# Substitutions in a minibinder against a DUF3237 family protein

The target was a DUF3237 family protein from Alphaproteobacteria.

Target sequence: MNNLIIKKSQIVEAQFQGTFTVGQRYQFTEVPNLSQNNIILYGIECFVNTQLITTPNGNAVIAAADAPRVLVTFRNINKEEFVYQMPIYSLIRSNNGGFITMFKPQLINLTDCYIQALSAGTLVANQSVAFNFYYDLV

Starting binder sequence: MEDEEEEEFLEKHLLRFYKAFKEAIELLKEQDDATPDELKELRERMDENIERFRDFFDPELFREFLNS

Predicted complex (target, then binder):
């Protein structure tokens, strides 16, 4: 049976919520239609404040200069890290030749994914990294 | 269908990803934003992520997005 690829996209964010601490893991902000169910993730791209100043939730997006120091980890439901402590710099389309980062469909729970800062830079509490998820619902 | 074409396509996109990741590491180094141990760890993470991406990359989906 052929798998019909229905690509939905949605902006999600991971916020340095509360106190900003270098090395601390910060989860993605809950999105009801994504956080209540596992999703099938096909691809991602990342935004910094030169592309998106404010997330849909009203949070300031981090500065472009901080992209190399902010690392992201994506795990599937089997706890396999298909992206592991990767600078979000590499996920910004303008930095990788205009490409959305695509992978074999991964069944994920958003609560298993997180960001961390390697160093402070200009990062402050409650700033967010924004991602566009290309996904489908189970 | 021809595996050589898929492999070439994969290698081109892995190269772009590798360059972007390497660029991130160089920026951290130039701005003294990471210790030598942290830079070494990130380079190891670069190699690991390239191998994970090779295992998880879907050339059919990627080609489809390029054409849309």
């Amino acid at each position: 049976m052929n798998n019909l690829i229905i690509k939905k996209s949605q902006i999600v964010e991971a916020q340095f919520q509360g106190t900003f601490t270098v090395g601390q893991r910060y989860q993605f902000t809950e999105v009801p239609n994504l956080s209540q169910n596992n999703i099938i993730l096909y691809g991602i791209e990342c935004f910094v404040n030169t592309q998106l100043i404010t997330t849909p939730n009203g949070n300031a997006v981090i500065a472009a200069a901080d992209a190399p120091r902010v690392l992201v980890t994506f795990r599937n439901i089997n706890k396999e890290e298909f992206v592991y402590q990767m600078p979000i710099y590499s996920l910004i389309r303008s930095n990788n030749g205009g490409f959305i980062t695509m992978f074999k469909p991964q069944l994920i729970n958003l609560t298993d994914c997180y960001i961390q800062a390697l160093s402070a830079g200009t990062l402050v509490a409650n700033q967010s990294v924004a991602f566009n998820f290309y996904y489908d619902l189970v | 269908m021809e595996d050589e074409e898929e492999e070439e396509f994969l290698e081109k996109h892995l190269l772009r990803f590798y360059k972007a990741f390497k660029e991130a590491i160089e920026l951290l180094k130039e701005q003294d934003d990471a210790t030598p141990d942290e830079l070494k760890e990130l380079r190891e993470r670069m190699d690991e992520n390239i191998e994970r991406f090779r295992d998880f990359f879907d050339p059919e989906l990627f080609r489809e997005f390029l054409n849309s």

All structures and outcomes here were predicted by computation, and none was measured.

## Asp58→Val + Phe65→Leu

Asp58→Val + Phe65→Leu left predicted affinity essentially unchanged. In the binder's loop, Val58 lost the contact that aspartate had made with target Lys104. In helix 3, Phe65 had lain against target Lys7, Ile100, Met102 and Tyr134, whereas the smaller leucine reached only Met102. The ring's broad contact therefore seemed dispensable, and the starting design remained the running best.

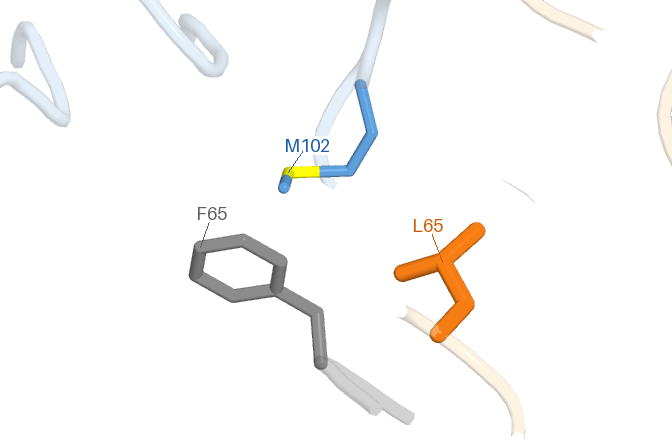
Phe65→Leu near target Met102, with the old binder laid onto the new pose (old side chain gray, new orange, target residues blue). Each close-up shows one of several predicted models, with close polar atoms joined by dashes; the description keeps to bonds found in a majority of the models.

## Glu41→Arg + Phe62→Arg

This mutant, Glu41→Arg + Phe62→Arg, brought no appreciable predicted gain or loss and was not retained. Position 41 in helix 2 had no stable target contact with either charge. Phe62 in helix 3 had rested on target Phe99 and Met102, while arginine only grazed Met102, suggesting that this hydrophobic contact was not essential either.

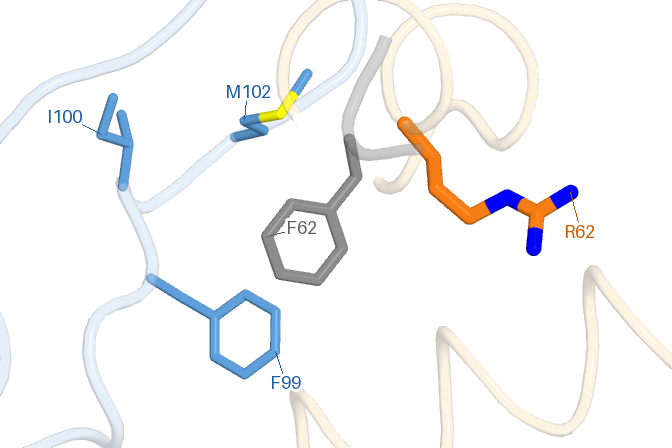
Phe62→Arg beside target Phe99, Ile100 and Met102.

## Asp33→Trp + Arg45→Phe + Leu61→Val

A large predicted loss followed Asp33→Trp + Arg45→Phe + Leu61→Val, and the mutant was discarded. The binder's loop residue Asp33 had formed a salt bridge with target Arg69, Arg45 in helix 2 had hydrogen-bonded to target Gln85, and Leu61 in helix 3 had touched target Tyr42 and Met102. The new aromatic side chains could not reproduce those polar interactions, but without a reliable pose the cause remained uncertain.

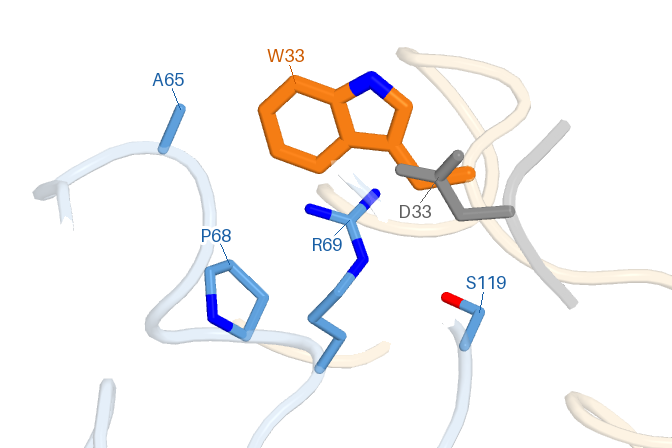
Asp33→Trp with target Ala65, Pro68, Arg69 and Ser119.

## Phe53→Met + Phe62→Val + Phe65→Asp

Predicted affinity held steady with Phe53→Met + Phe62→Val + Phe65→Asp, so the running best stood. In helix 2, Met53 barely reached target Thr101, against which the ring had packed. Val62 only brushed target Met102, and Asp65 made marginal contact with target Gly98 and Ile100. Tolerance of even a charge at position 65 suggested that this face of helix 3 was peripheral.

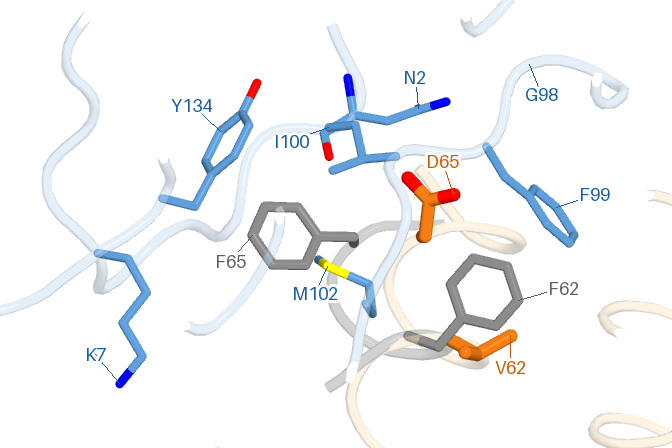
Phe65→Asp and Phe62→Val with target residues including Phe99, Ile100, Met102 and Tyr134.

## His13→Phe + Phe21→Trp + Asp33→Leu

His13→Phe + Phe21→Trp + Asp33→Leu was predicted to destabilize the complex and was set aside. In binder helix 1, His13 had contacted target Phe99, and Phe21 had lain against target Met86 and Pro87. Larger rings may have crowded these sites, while Leu33 could not form the salt bridge to target Arg69. No dependable pose emerged to distinguish these possibilities.

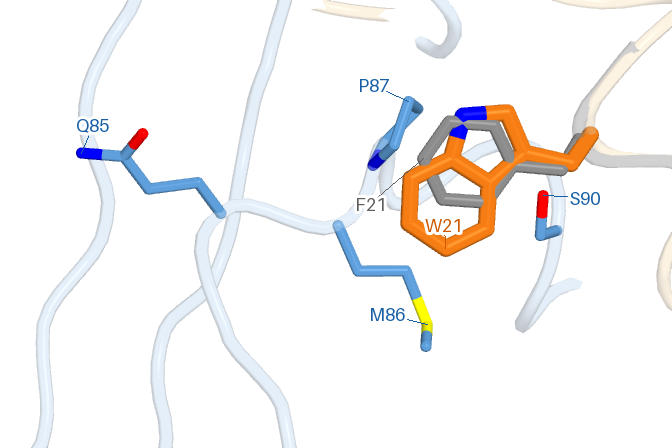
Phe21→Trp near target Gln85, Met86, Pro87 and Ser90.

## Phe21→Leu + Leu28→Ala

With Phe21→Leu + Leu28→Ala, predicted affinity decreased, and the starting design was kept. Both substitutions shrank hydrophobic side chains in helix 1, where Phe21 had met target Met86 and Pro87 and Leu28 had met target Pro68 and Arg69. Alanine may have been too short to replace the leucine's packing, although the pose was too uncertain to show this.

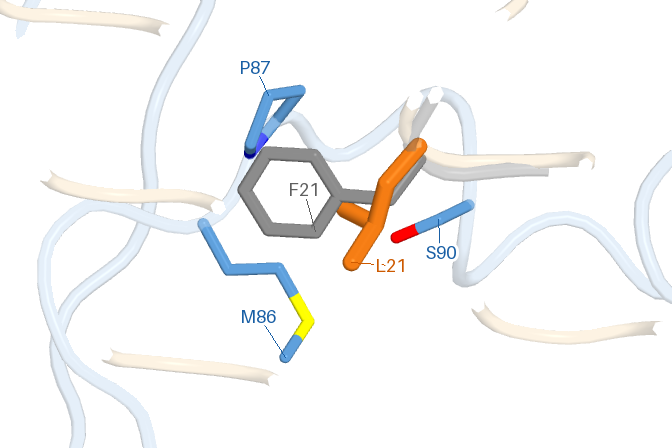
Phe21→Leu beside target Met86, Pro87 and Ser90.

## Phe21→Ser + Glu23→Lys + Arg52→Ile

Phe21→Ser + Glu23→Lys + Arg52→Ile was neutral for predicted affinity and was not carried forward. Ser21 gave up the ring's packing but added a side-chain hydrogen bond to target Ser90 alongside the existing backbone one. Lys23 in helix 1 still lay against target Tyr89, without glutamate's hydrogen bond. In helix 2, Ile52 touched target Phe82 in place of arginine's contacts with Glu81 and Tyr84. The new interactions may have offset those lost.

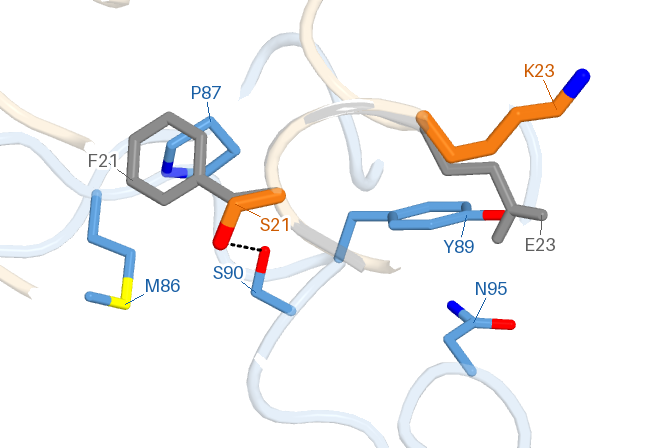
Phe21→Ser and Glu23→Lys with target Met86, Pro87, Tyr89, Ser90 and Asn95.

## Gln31→Arg + Glu41→Asp + Asp58→Asn

Predicted affinity was far lower for Gln31→Arg + Glu41→Asp + Asp58→Asn, which gave no reliable pose and was dropped. Gln31 in helix 1 had just reached target Arg69, so an arginine there might have been repelled. Glu41 had made no lasting contact. Asp58 had touched target Lys104, but valine had been tolerated there, making the missing charge an unlikely explanation by itself.

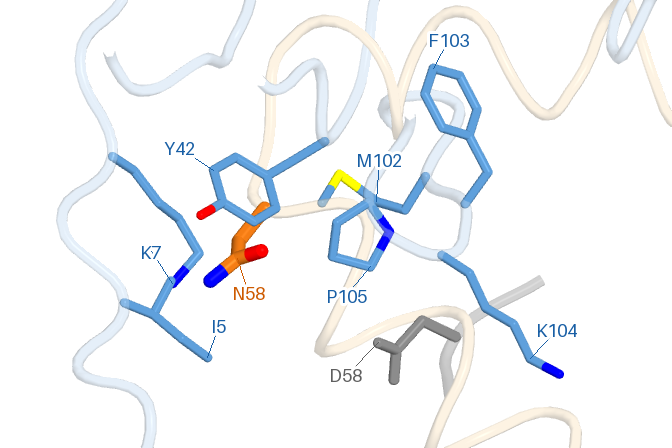
Asp58→Asn, laid onto the earlier design's pose, with target residues including Met102, Phe103, Lys104 and Pro105.

## Glu23→Val + Arg52→Gly

The pair Glu23→Val + Arg52→Gly produced a predicted loss, leaving the running best in place. Glu23 had hydrogen-bonded to target Tyr89, and Arg52 to the backbone of target Glu81. Both bonds had proved expendable with Lys23 and Ile52, so reduced packing or the poorer helix propensity of valine and glycine seemed likelier causes. The mutant's pose was too uncertain to confirm either.

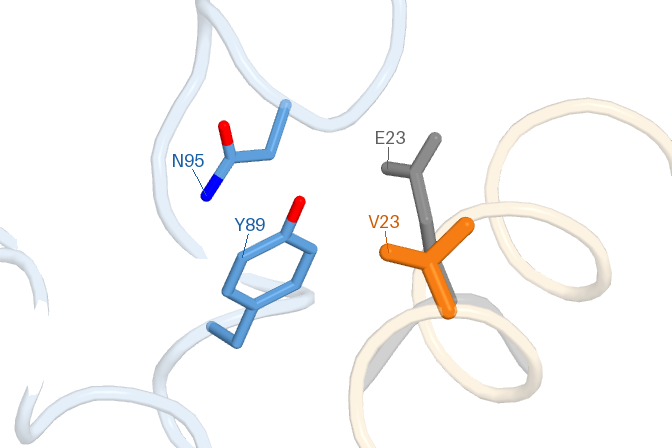
Glu23→Val near target Tyr89 and Asn95.

## Ala34→Val + Phe62→Met

Ala34→Val + Phe62→Met produced a predicted gain and became the running best. In the loop after helix 1, alanine had scarcely reached target Leu118, whereas the larger valine packed against it, although binder Leu42 lost its own contact there. Met62 preserved phenylalanine's contacts with target Phe99 and Met102. Better hydrophobic cover from the loop was a plausible explanation, but neither substitution was tested alone.

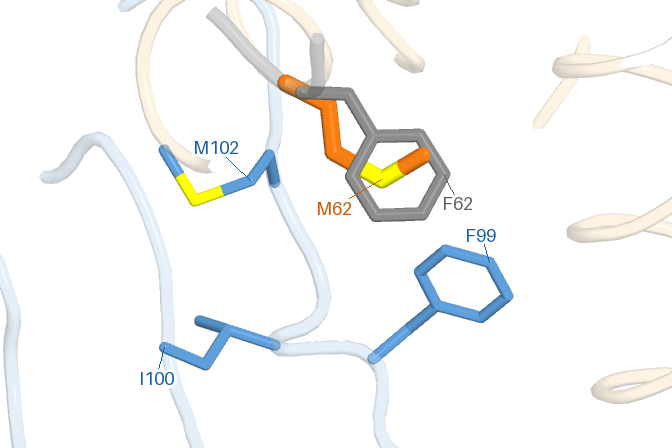
Phe62→Met with target Phe99, Ile100 and Met102.

## Glu38→Trp + Asn49→Gln

Predicted affinity fell with Glu38→Trp + Asn49→Gln, both in helix 2, and neither was kept. Gln49 retained asparagine's hydrogen bond to the backbone of target Tyr84 and added packing against that residue. Trp38 touched target Leu118, as glutamate had, but binder Val34 no longer did. The bulky indole may have displaced a better-fitting neighbor.

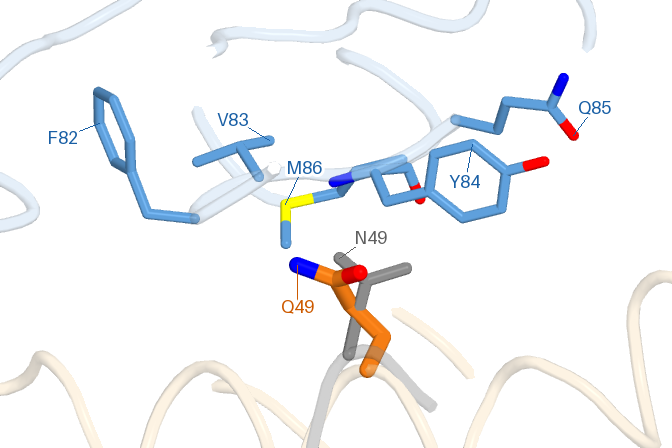
Asn49→Gln along target Phe82, Val83, Tyr84, Gln85 and Met86.

## Glu23→Gln + Leu28→Phe

Relative to the running best, Glu23→Gln + Leu28→Phe lowered predicted affinity and was rejected. Gln23 stayed against target Tyr89 without the hydrogen bond, as the tolerated lysine had. Phe28 kept contact with target Arg69 but left Pro68 for Leu118 and Ser119. Binder Asp33 lost its hydrogen bond to target Ser119 and Val34 its contact with target Leu118, suggesting that the ring intruded on the loop's site.

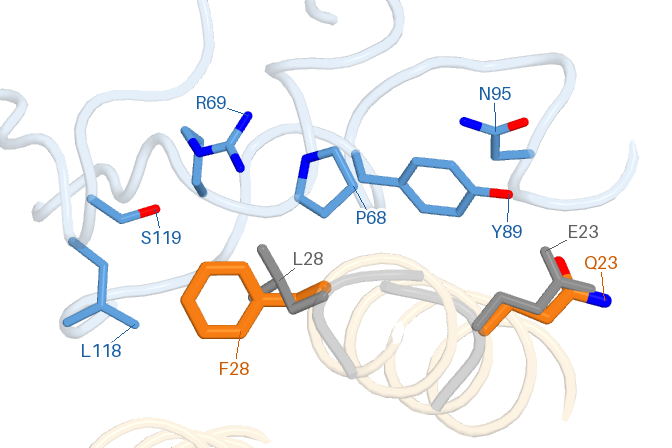
Leu28→Phe and Glu23→Gln with target residues including Pro68, Arg69, Tyr89, Leu118 and Ser119.

## Phe9→Ile + Arg45→Asn + Phe56→Val

No clear change in predicted affinity accompanied Phe9→Ile + Arg45→Asn + Phe56→Val, and the running best was unaltered. Ile9 in helix 1 lost contact with target Phe99. Asn45 maintained the packing against target Tyr84 and the hydrogen bond to Gln85, so a positive charge seemed unnecessary there. At the end of helix 2, Val56 touched only target Phe103, surrendering phenylalanine's contacts with Glu80, Phe82 and Gln106 and its backbone bond to Lys104.

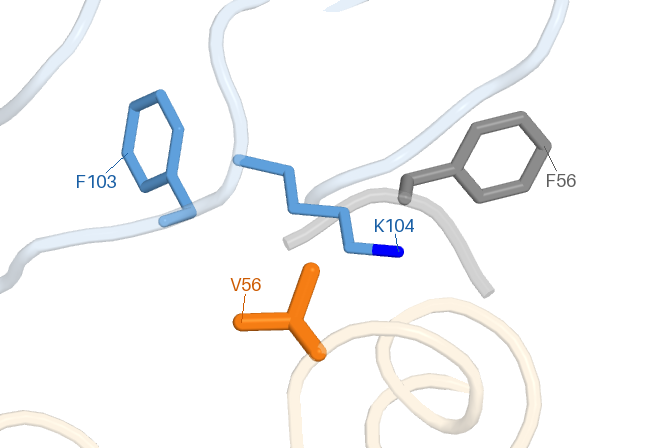
Phe56→Val near target Phe103 and Lys104, with the old binder laid onto the new pose.

## Phe65→Gln + Leu66→Met

The complex was predicted to be about equally stable with Phe65→Gln + Leu66→Met, which was not adopted. Gln65 touched target Leu4 instead of Ile6, Met102 and Tyr134, and Met66 lost leucine's contact with target Phe99. Once again, the end of helix 3 appeared to contribute little.

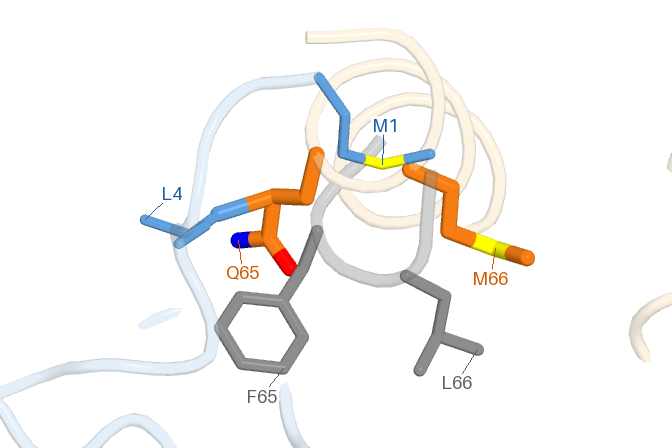
Phe65→Gln and Leu66→Met with target Met1 and Leu4, the old binder laid onto the new pose.

## Phe21→Thr + Leu27→Ile + Phe56→Asn

Predicted affinity increased with Phe21→Thr + Leu27→Ile + Phe56→Asn, making this mutant the running best. Thr21, like serine earlier, exchanged the ring's packing for a side-chain hydrogen bond to target Ser90. Ile27 in helix 1 kept leucine's contacts with target Pro68 and Tyr89. Asn56 preserved the backbone bond to target Lys104 and hydrogen-bonded to Gln106, which phenylalanine had merely touched. Matching polar partners may have outweighed the lost aromatic surface, though the individual contributions were unresolved.

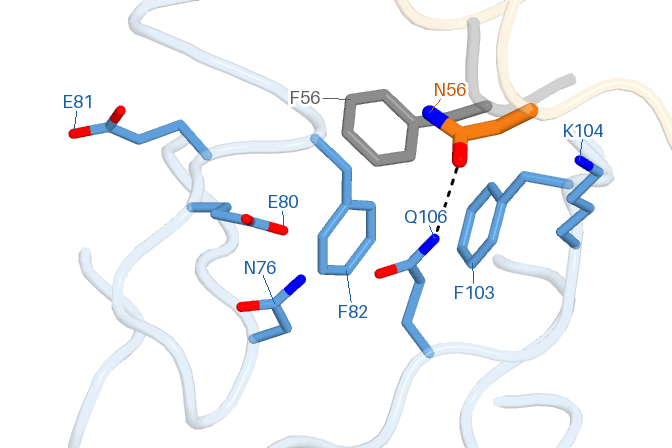
Phe56→Asn with target residues including Glu80, Phe82, Lys104 and Gln106.

## Asp33→Glu + Leu42→Phe

Asp33→Glu + Leu42→Phe led to a predicted loss and was not pursued. Glu33 kept the salt bridge to target Arg69 and the hydrogen bond to Ser119, adding some packing against the latter. Phe42 in helix 2 met target Leu71 and Leu118, just as leucine had. The contacts did not explain the decline, though the rigid ring may have fitted less comfortably.

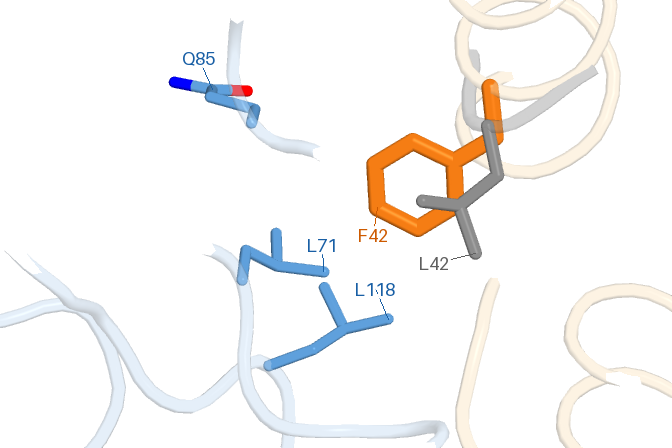
Leu42→Phe beside target Leu71, Gln85 and Leu118.

## Leu42→Phe + Asp55→Pro + Leu61→Glu

Leu42→Phe + Asp55→Pro + Leu61→Glu was predicted to destabilize the complex severely, and the running best was retained. Phe42 additionally reached target Pro87. Pro55, like aspartate, only skimmed target Lys104, but proline may have distorted the end of helix 2. Glu61 left target Ile6 and Tyr42 for Pro105, introducing charge at a hydrophobic position. Binder Arg16 and Arg52 also lost hydrogen bonds to the target backbone, consistent with a wider shift.

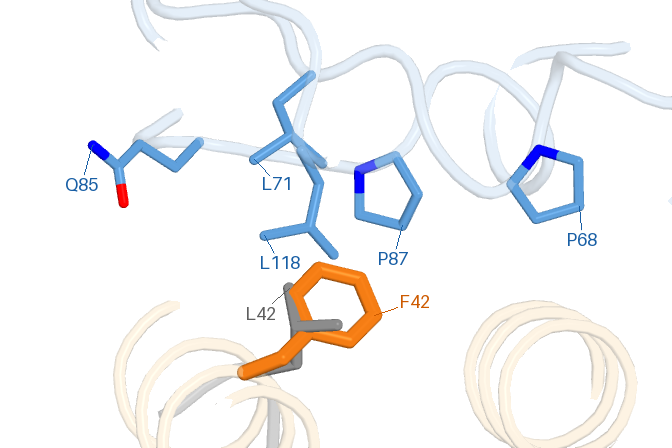
Leu42→Phe with target Pro68, Leu71, Gln85, Pro87 and Leu118.

## Asp33→Glu + Phe57→Met

Predicted affinity scarcely moved with Asp33→Glu + Phe57→Met, so neither substitution was retained. Glu33 again preserved the interactions with target Arg69 and Ser119. In the loop after helix 2, Phe57 had grazed target Lys104, and methionine lightly touched Met102 and Phe103 as well. The apparent tolerance of Glu33 pointed to Phe42 as the likelier liability in their earlier pairing.

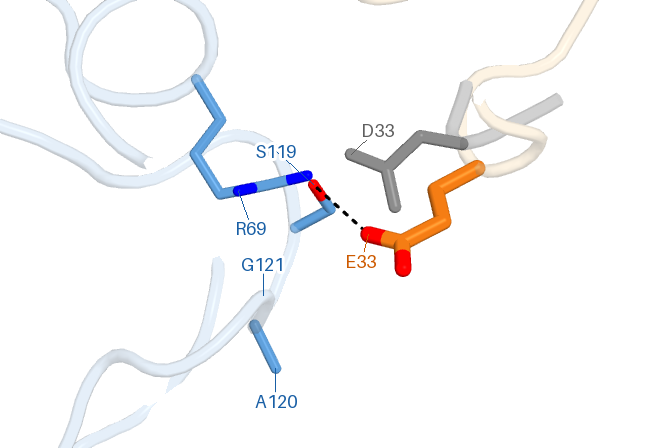
Asp33→Glu near target Arg69, Ser119, Ala120 and Gly121.

## His13→Ala + Phe57→Met

His13→Ala + Phe57→Met gave a large predicted gain and became the running best. Ala13 still contacted target Phe99, while binder Phe17, a helical turn away, moved from target Met86 and Ser90 to Asn96, Phe99 and Thr101. Met57 remained in only light contact with target residues Thr101 to Lys104. Because Met57 had appeared in a neutral mutant, Ala13 was the likelier driver, perhaps by making room for Phe17, although the substitutions could have cooperated.

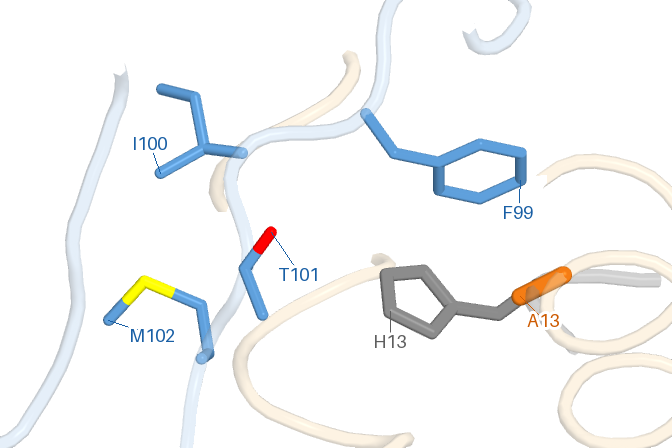
His13→Ala with target Phe99, Ile100, Thr101 and Met102.

## The best design and what the predictions favored

The best design carried His13→Ala + Phe21→Thr + Leu27→Ile + Ala34→Val + Phe56→Asn + Phe57→Met + Phe62→Met. Its predicted affinity was far higher than that of the starting design, and its interface was modelled with confidence.

Final binder sequence: MEDEEEEEFLEKALLRFYKATKEAIEILKEQDDVTPDELKELRERMDENIERFRDNMDPELMREFLNS

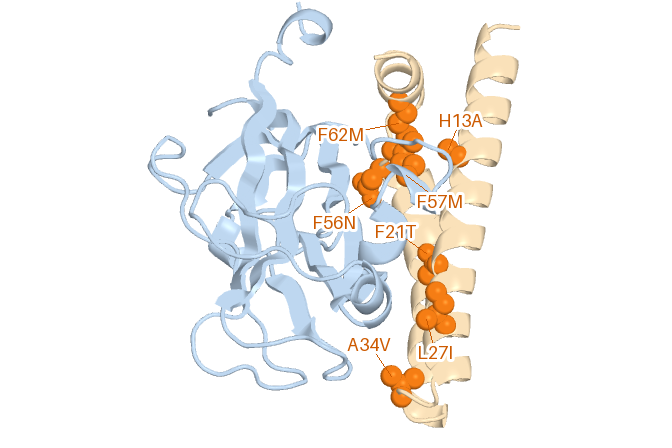
The final complex, with the target pale blue, the binder pale orange and side chains that differ from the start as orange spheres.

Along helix 1, the predictions favored a small residue at position 13 beside target Phe99, with binder Phe17 packed nearby, and a small hydroxyl side chain at 21 for target Ser90. Aliphatic residues at binder positions 24, 27 and 28 covered the target surface formed by Pro68, Pro87 and Tyr89. The following loop fared best with an acid at 33 for target Arg69 and valine at 34 for target Leu118.

In helix 2, the favored pattern was leucine at 42 against target Leu71 and Leu118, polar residues at 45 and 49 along target Tyr84 and Gln85, and asparagine at 56 for target Gln106. Helix 3 was permissive at positions 62, 65 and 66, although both mutants that replaced Leu61 suffered large predicted losses.

The predictions argued against large aromatic residues at binder positions 13, 28, 33, 38 and 42, tryptophan at 21, truncation of Leu28, and glycine or proline in helix 2. Since substitutions were always made in combination, these preferences remained inferences, but together they favored side chains of fitting size and polarity over added bulk.